# Shaping a nanobody against a DUF1398 family protein

How can a binder cover a greasy patch while satisfying the polar groups around it? This site on a DUF1398 family protein from Parvibaculum sp. mixes hydrophobic and charged side chains on a helix, near a strand arginine and a glycine-rich tail.

Target sequence: MDERLVKSAHGMTFPDAVVRLAEAGVTRYTVDLIRFERTLYGSDDETLQDDVAINSMLEVAPRFSEAGVKAALAAVQAGKIDYAEFLRQIMAAGVASYAVFIKGRKIVYTGRDGDALAEPFPGGK

Starting nanobody: EVQLVESGGGLVQAGGSLRLSCVASGIDIRDNYLAWYRQPPGNERDWVATIHRGSTNYADSVKGRFTVSRDNAKNTLYLQMNSLEPEDTATYYCWDFWTDIWGQGTLVTVSS

Predicted structure:
């Protein structure tokens, strides 16, 4: 994995970030919204860990709301909210972690009790 | 059915120029996230450039020499390649992020 390219993806839109992370050799990554950490994986199970920068005023809600996650996704895809606000909204919807599968082209959002929502990449079928 | 068809590849001398086309059907090129990739002989596929809603990005190796653009009326993506070098030799593919559809590719050969 190319750590310089990984760092350059910070602040990008989701499709730009995915293209840049794939160029860096990333095949999937997980984001822990309790610890505010991201773990990135390469094809040989190489790993890199970095921090998720977010205002920690919000906590992950106790209940998982599938509707809340879908509403946040719709808003960020429409350009109505940025990534920082997207994170706040999915935390308010009970998402404790999520995994982005670049090769699998899906995102899995998971709550504290194992509730999960699997979504294809935005705009995909 | 979504289809992407590249054309415009060929043999060109170093320092020359070439314009590639990617004609899209089944998607509206205006709203989609599109990219050019290339695969040099015997190597992995490399990212070249992206275009989305007027925003463009380029790989460092082609920045300043290549320009991605689109013609919405023709539903066509272009890659203008200037100051070509032998290391630009590759099969060039267009790709749509949202559908994960690739074209069949067009071969560019740059001779010294």
């Amino acid at each position: 994995m190319d750590e310089r390219l990984v760092k350059s993806a910070h602040g990008m839109t989701f499709p730009d970030a995915v293209v840049r992370l794939a160029e860096a050799g990333v095949t999937r990554y997980t984001v822990d919204l309790i610890r505010f950490e991201r773990t990135l994986y390469g094809s040989d199970d190489e790993t890199l860990q970095d921090d998720v920068a977010i205002n920690s005023m919000l906590e992950v809600a106790p209940r998982f709301s599938e509707a809340g996650v879908k509403a946040a996704l719709a808003a960020v895809q429409a350009g109505k909210i940025d990534y920082a606000e997207f994170l706040r909204q999915i935390m308010a919807a009970g998402v404790a972690s999520y995994a982005v599968f670049i090769k699998g082209r899906k995102i899995v959002y998971t709550g504290r009790d194992g509730d999960a929502l699997a979504e294809p990449f935005p705009g995909g079928k | 059915e979504v289809q992407l068809v590249e054309s415009g590849g060929g043999l060109v001398q170093a320092g020359g120029s070439l314009r590639l086309s990617c004609v899209a059907s089944g998607i509206d090129i205006r709203d989609n996230y599109l990219a050019w990739y290339r695969q040099p002989p015997g190597n992995e596929r490399d990212w070249v450039a992206t275009i989305h809603r007027g925003s463009t990005n380029y790989a460092d190796s082609v920045k300043g020499r290549f320009t991605v653009s689109r013609d919405n009326a023709k539903n066509t993506l272009y890659l203008q390649m200037n100051s070509l070098e032998p290391e630009d030799t590759a099969t060039y593919y267009c790709w749509d992020f949202w559908t994960d559809i690739w074209g069949q590719g067009t071969l560019v050969t740059v001779s010294s």

Every structure and outcome here is a prediction, with no experimental affinity measurement behind it. Residues are numbered sequentially along each chain, without an antibody scheme.

Initially, binder Y33 in CDR1 lies against target P15, D16 and V19, hydrogen bonding to D16, while framework W47 meets target V19 and E23. In CDR3, W95 touches target V19, F97 and W98 reach from helix to tail, and D100 forms a salt bridge with target R105. Each step modifies the reference, meaning the best design so far.

## CDR3 and its neighbouring loops

Problem 1. What follows from W95F/W98E in CDR3?

Solution. Predicted affinity is much lower, and the reference stays. Binder W95 covers target V19, and W98 covers target P15, P122 and G123; the variant cannot be placed reliably. Lost aromatic surface may contribute, but neither substitution is isolated.

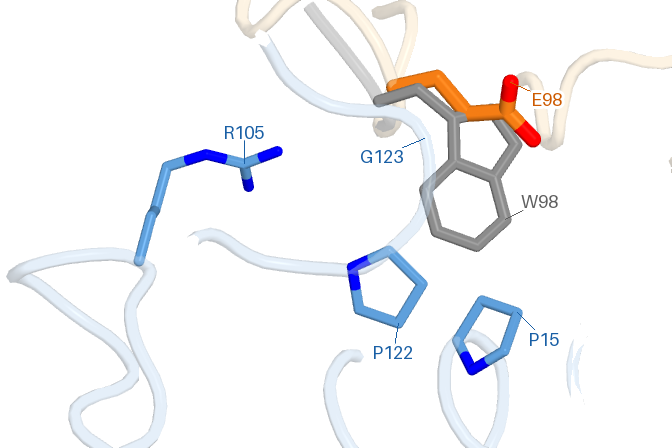
W98E overlaid on the reference pose, with the old side chain gray, the new one orange, and target P15, R105, P122 and G123 blue. Each close-up shows one of several predicted models, with close polar atoms joined by dashes; the text follows the consensus of the predictions, so the two can differ.

Problem 2. How does T50N/N57Y in CDR2 fare?

Solution. It comes out behind in the prediction and is dropped. Both original residues graze target D16, and binder T50 also brushes target V19. Larger side chains may crowd the helix, though their placement is uncertain.

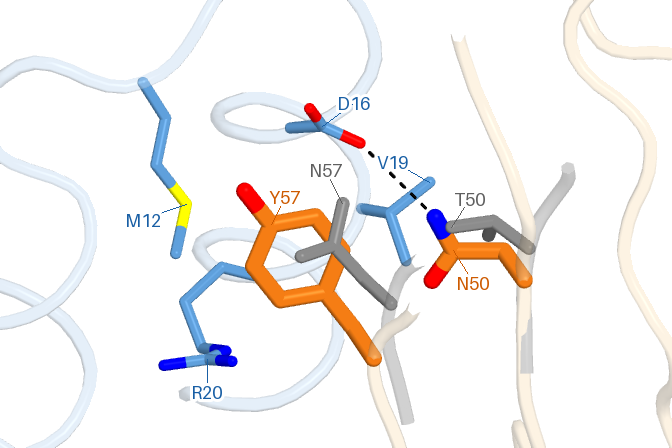
T50N/N57Y beside target M12, D16, V19 and R20.

Problem 3. What about D31T/H52Y, spanning CDR1 and CDR2?

Solution. The predicted effect is strongly negative, so neither is kept. Neither original residue touches the target consistently, and the variant has no dependable binding geometry. Contacts do not explain this loss.

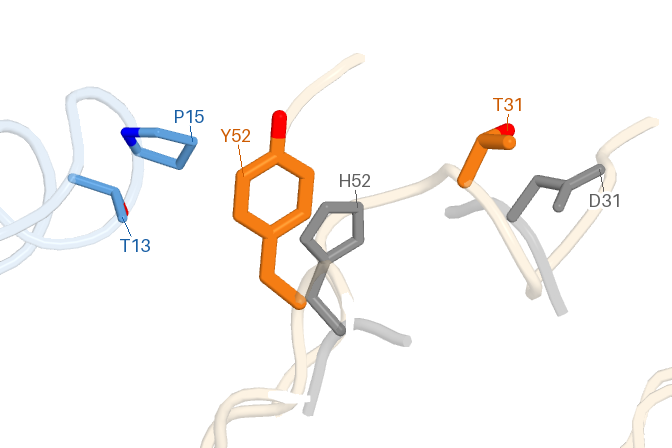
D31T/H52Y with target T13 and P15.

Problem 4. What does D28T/R30S do in CDR1?

Solution. It is predicted to be harmless but brings no gain, leaving the reference unchanged. Both positions lack lasting target contacts before and after, which plausibly makes their charges dispensable.

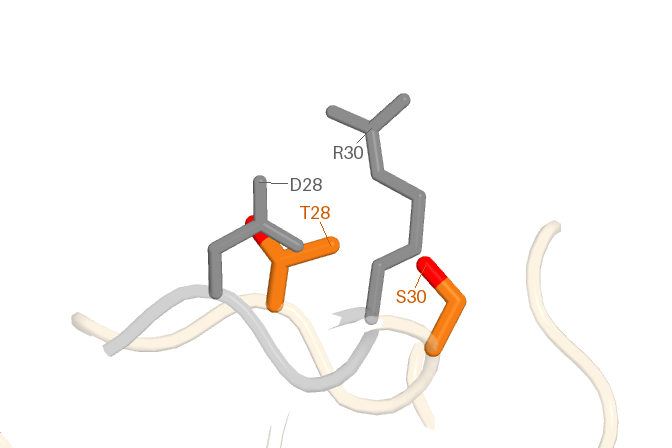
D28T/R30S, with no target residue near enough to draw.

## The target helix and R105

Problem 5. How does F97I/D100M in CDR3 compare?

Solution. The variant is expected to be a far weaker binder and is discarded. Binder F97 nestles among target F14, P15, V18 and F121, while binder D100 pairs with target R105. No trustworthy arrangement emerges, perhaps because ring and charge disappear together.

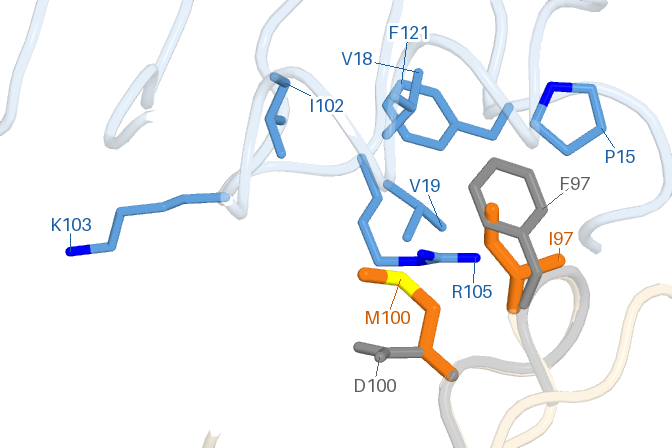
F97I/D100M overlaid on the reference pose, near target P15, V18, R105 and F121.

Problem 6. What happens with Y33L/D100N, across CDR1 and CDR3?

Solution. Predicted affinity is lower, and the reference holds. Leucine offers no flat ring to target P15 and V19, and asparagine cannot form a salt bridge with target R105. With the variant's placement unresolved, this step cannot separate the two.

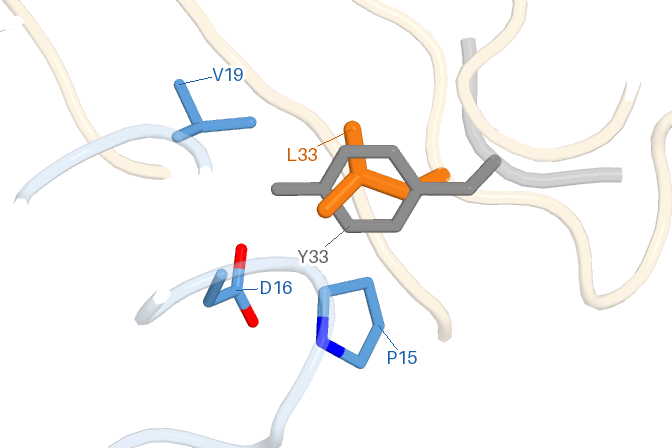
Y33L beside target P15, D16 and V19.

Problem 7. Where does Y33R/F97P, in the same loops, land?

Solution. Far behind in the prediction, it is set aside. Rings that cover the target helix give way to a flexible cation and a backbone-constraining proline. Disrupted packing is a likely cause, although the model settles on no clear complex.

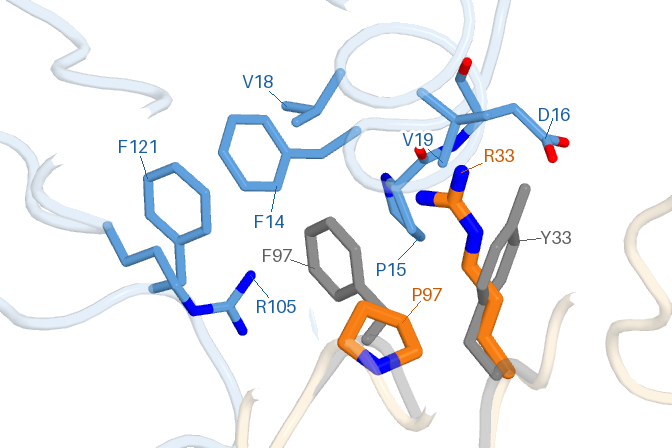
Y33R/F97P superimposed on the reference pose, with target F14, P15, D16 and F121.

Problem 8. What is the effect of Y33H/D100N?

Solution. Predicted affinity is about the same, so the reference remains. Binder H33 hydrogen bonds to target D16 and touches V19; binder N100 meets target R105 without a salt bridge. The nanobody shifts: its T50 and N57 gain hydrogen bonds to target E23, while its W47 and W95 leave target V19 and its F97 leaves target F14. These changes may offset each other. Since step 6 shares D100N, histidine appears to suit position 33 better than leucine.

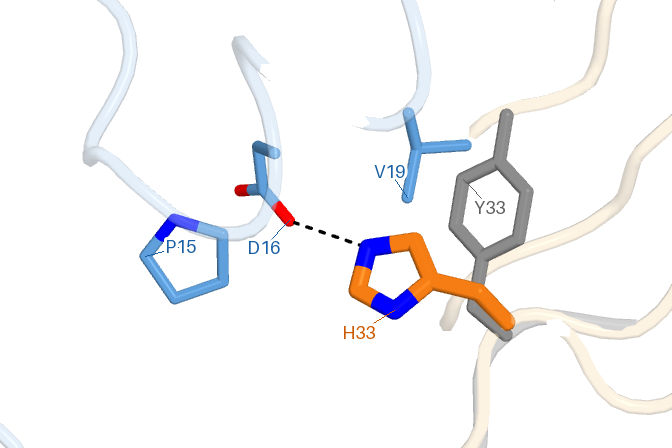
Y33H near target P15, D16 and V19, with the old binder laid onto the new pose.

Problem 9. What comes of F97S/D100F in CDR3?

Solution. The pair is predicted to be very harmful and is not retained. Serine probably underfills the hydrophobic patch occupied by binder F97, and phenylalanine offers target R105 no countercharge. The new contacts cannot be read with confidence.

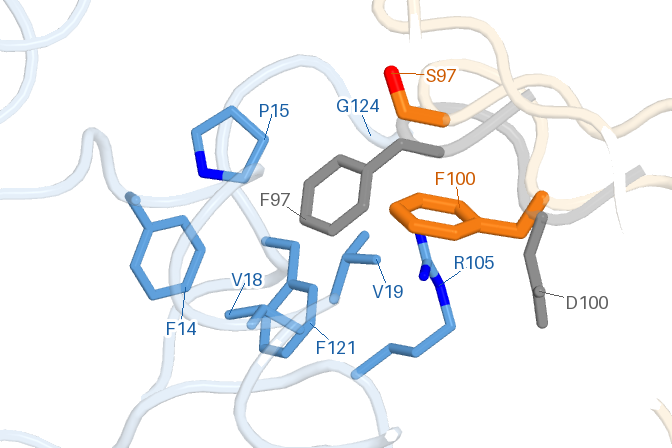
F97S/D100F overlaid on the reference pose, among target F14, V18, R105 and F121.

Problem 10. How does N32Q/Y33F in CDR1 turn out?

Solution. It comes out ahead in the prediction and becomes the reference. Binder F33 keeps tyrosine's packing against target P15, D16 and V19 without the hydrogen bond, and binder T50 now rests against V19. Position 32 has no persistent contact either way. Perhaps the hydroxyl's bond does not repay the cost of shedding water, though N32Q may also contribute.

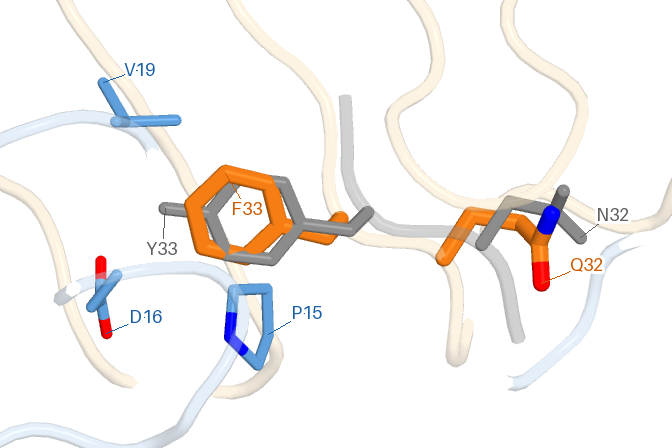
N32Q/Y33F with target P15, D16 and V19.

## Between helix and tail

Problem 11. With Q32 and F33 in place, what does F97W/W98D do in CDR3?

Solution. Predicted affinity is much higher, and both substitutions join the reference. Binder W97 preserves phenylalanine's packing and backbone hydrogen bond to target R105, reaches target G123, and hydrogen bonds to the backbone of P122. Binder D98 gives up target P15 and P122, keeps G123, and bonds to the G124 backbone, as binder H52 now does too. Together, the substitutions seem to satisfy the tail's polar backbone while keeping the hydrophobic patch covered.

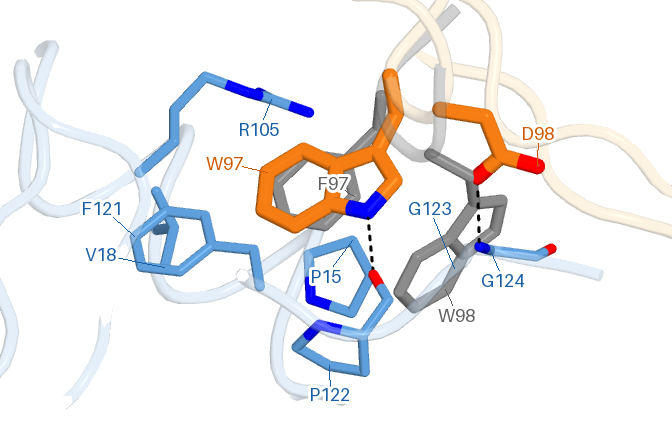
F97W/W98D among target P15, F121, P122, G123 and G124.

Problem 12. How does this reference respond to W97F/D100N?

Solution. The predicted effect is sharply negative, so W97 and D100 stay. Phenylalanine lacks the indole NH that can bond to target P122, asparagine lacks the charge for target R105, and no reliable fit is found. The same residues are tolerated in step 8 alongside binder H33 and W98, suggesting that context matters.

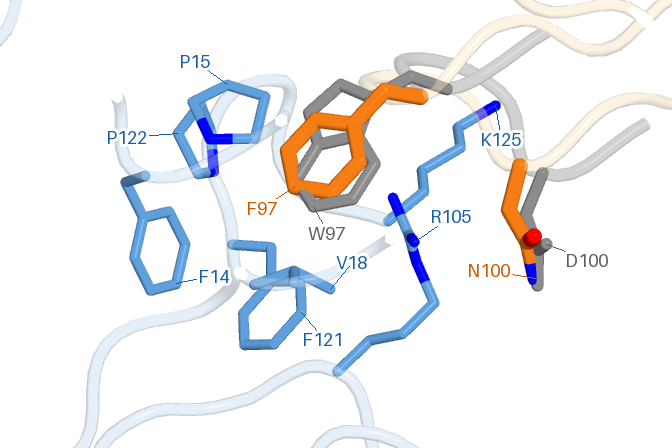
W97F/D100N with target F14, R105, F121 and P122.

Problem 13. What results from Q32Y/F33Y in CDR1?

Solution. A weaker binder is expected, and the reference stands. Binder Y32 leans on target K125, which glutamine only skims, and binder Y33 regains the hydrogen bond to target D16. However, binder N57 loses its own bond to D16, and binder T50 loses its packing against target V19. The hydroxyl may simply displace another partner.

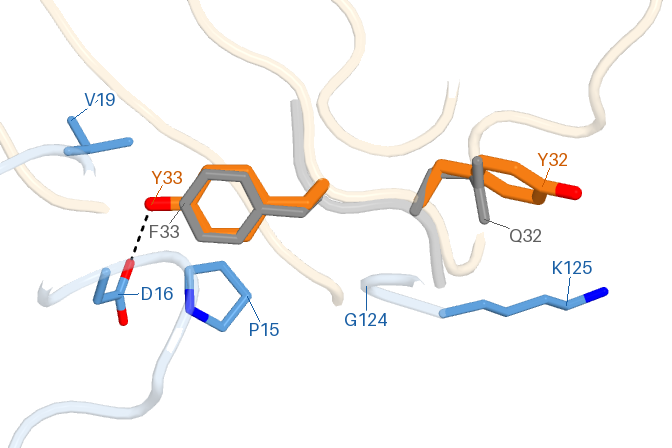
Q32Y/F33Y beside target P15, D16, V19 and K125.

Problem 14. What about R53Q/D98P, in CDR2 and CDR3?

Solution. This pair falls far behind in the prediction and is dropped. Binder R53 and D98 hydrogen bond to the backbone of target K125 and G124, respectively. The variant's geometry is uncertain, but shorter glutamine and rigid proline could release the tail.

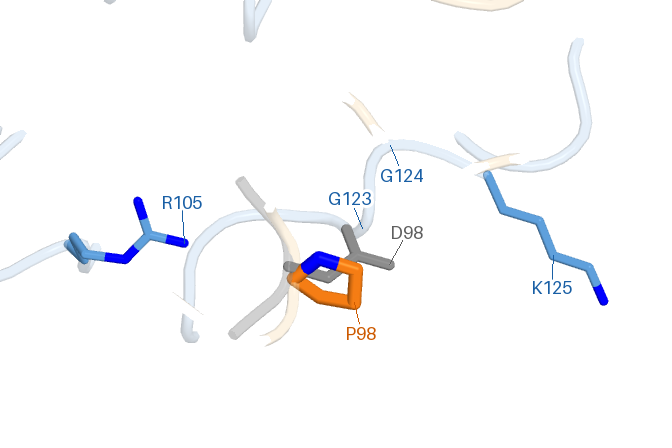
D98P laid onto the reference pose, near target R105, G123, G124 and K125.

## Around target D16, V19 and R105

Problem 15. How does F33I/D100R, in CDR1 and CDR3, perform?

Solution. Predicted affinity is far lower, and neither substitution is kept. Branched isoleucine may fit the target helix less well than a ring, while arginine would confront target R105 with like charge. No convincing complex is available to check either idea.

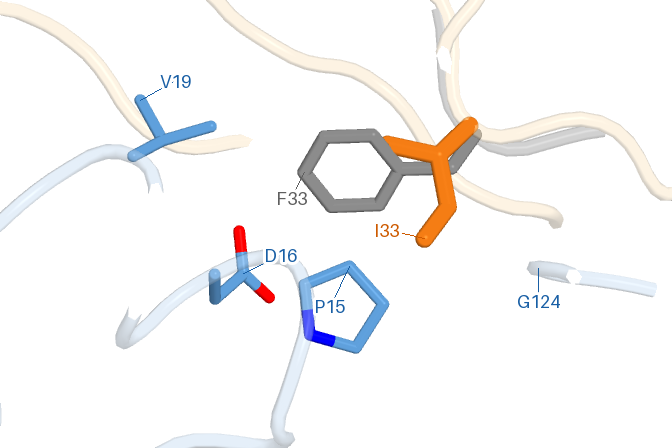
F33I overlaid on the reference pose, by target P15, D16 and V19.

Problem 16. What follows from N57V/D100E, in CDR2 and CDR3?

Solution. It is predicted to be very harmful, leaving the reference intact. Valine cannot reproduce binder N57's hydrogen bond to target D16. Glutamate keeps the charge, but its extra length might misalign the salt bridge to target R105. The variant's position remains unclear.

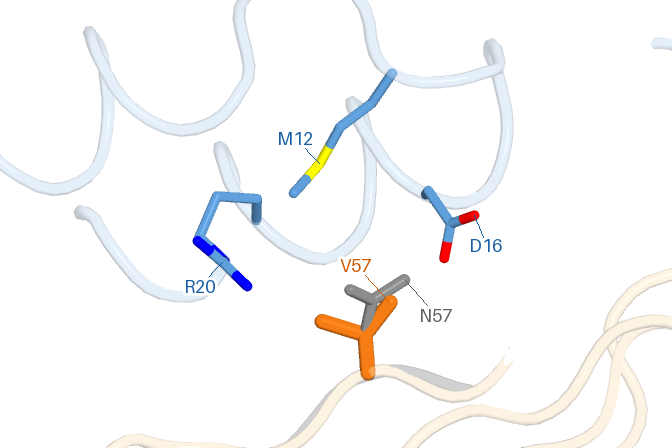
N57V superimposed on the reference pose, with target M12, D16 and R20.

Problem 17. Where does F33E/N57S, in CDR1 and CDR2, stand?

Solution. Expected to be a much weaker binder, it is discarded. Glutamate replaces a packing ring with a charge that may repel target D16, and serine may be too short to inherit asparagine's bond to that residue. No firm binding mode appears.

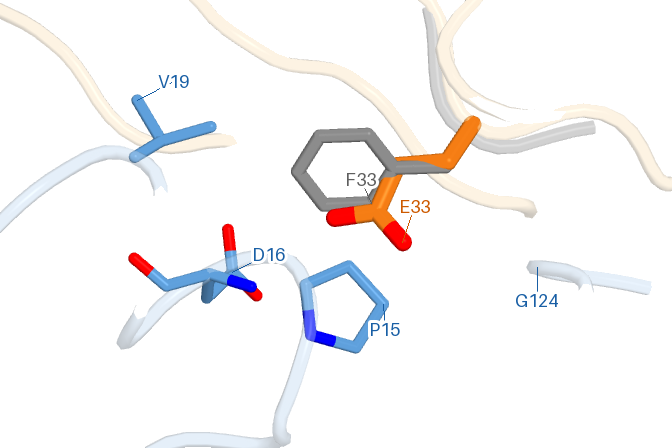
F33E laid onto the reference pose, beside target P15, D16 and V19.

Problem 18. What does Q32W/W95D, in CDR1 and CDR3, bring?

Solution. The predicted effect is large and negative, so the reference is retained. Binder Q32 only grazes target K125, whereas binder W95 covers target V19. Aspartate is probably a poor partner for that valine, though the variant cannot be positioned securely and bulk at 32 might also interfere.

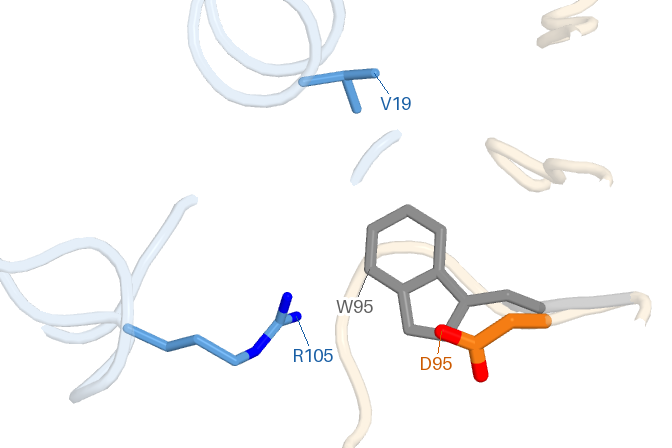
W95D overlaid on the reference pose, with target V19 and R105.

## The whole interface

The best design carries N32Q/Y33F/F97W/W98D, from steps 10 and 11. Its predicted affinity is far higher than the starting nanobody's, and its interface is modelled with moderate confidence.

Final sequence: EVQLVESGGGLVQAGGSLRLSCVASGIDIRDQFLAWYRQPPGNERDWVATIHRGSTNYADSVKGRFTVSRDNAKNTLYLQMNSLEPEDTATYYCWDWDTDIWGQGTLVTVSS

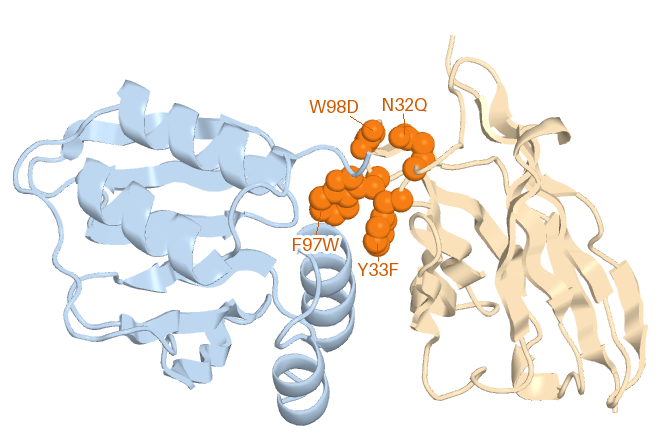
The final complex, with the target pale blue, the binder pale orange, and side chains differing from the start as orange spheres.

The predictions favor an aromatic centre with a polar rim. On the binder, that means a ring at 33, preferably phenylalanine, joining W47 and W95 over target V19, and tryptophan at 97 spanning helix and tail. Around them, binder H52, R53 and D98 hydrogen bond to the tail's backbone, and compact T50 and N57 bond to target D16. Binder D100 and framework D60 supply countercharges for target R105 and R4, respectively.

The predictions disfavor designs with aliphatic or charged residues at 33, smaller residues at 95 or 97, proline at 98, or replacements of the polar CDR2 contacts. Aspartate is the safest choice at 100, although asparagine is tolerated in one setting. Because substitutions come in pairs, these preferences are best read as guidance about combinations.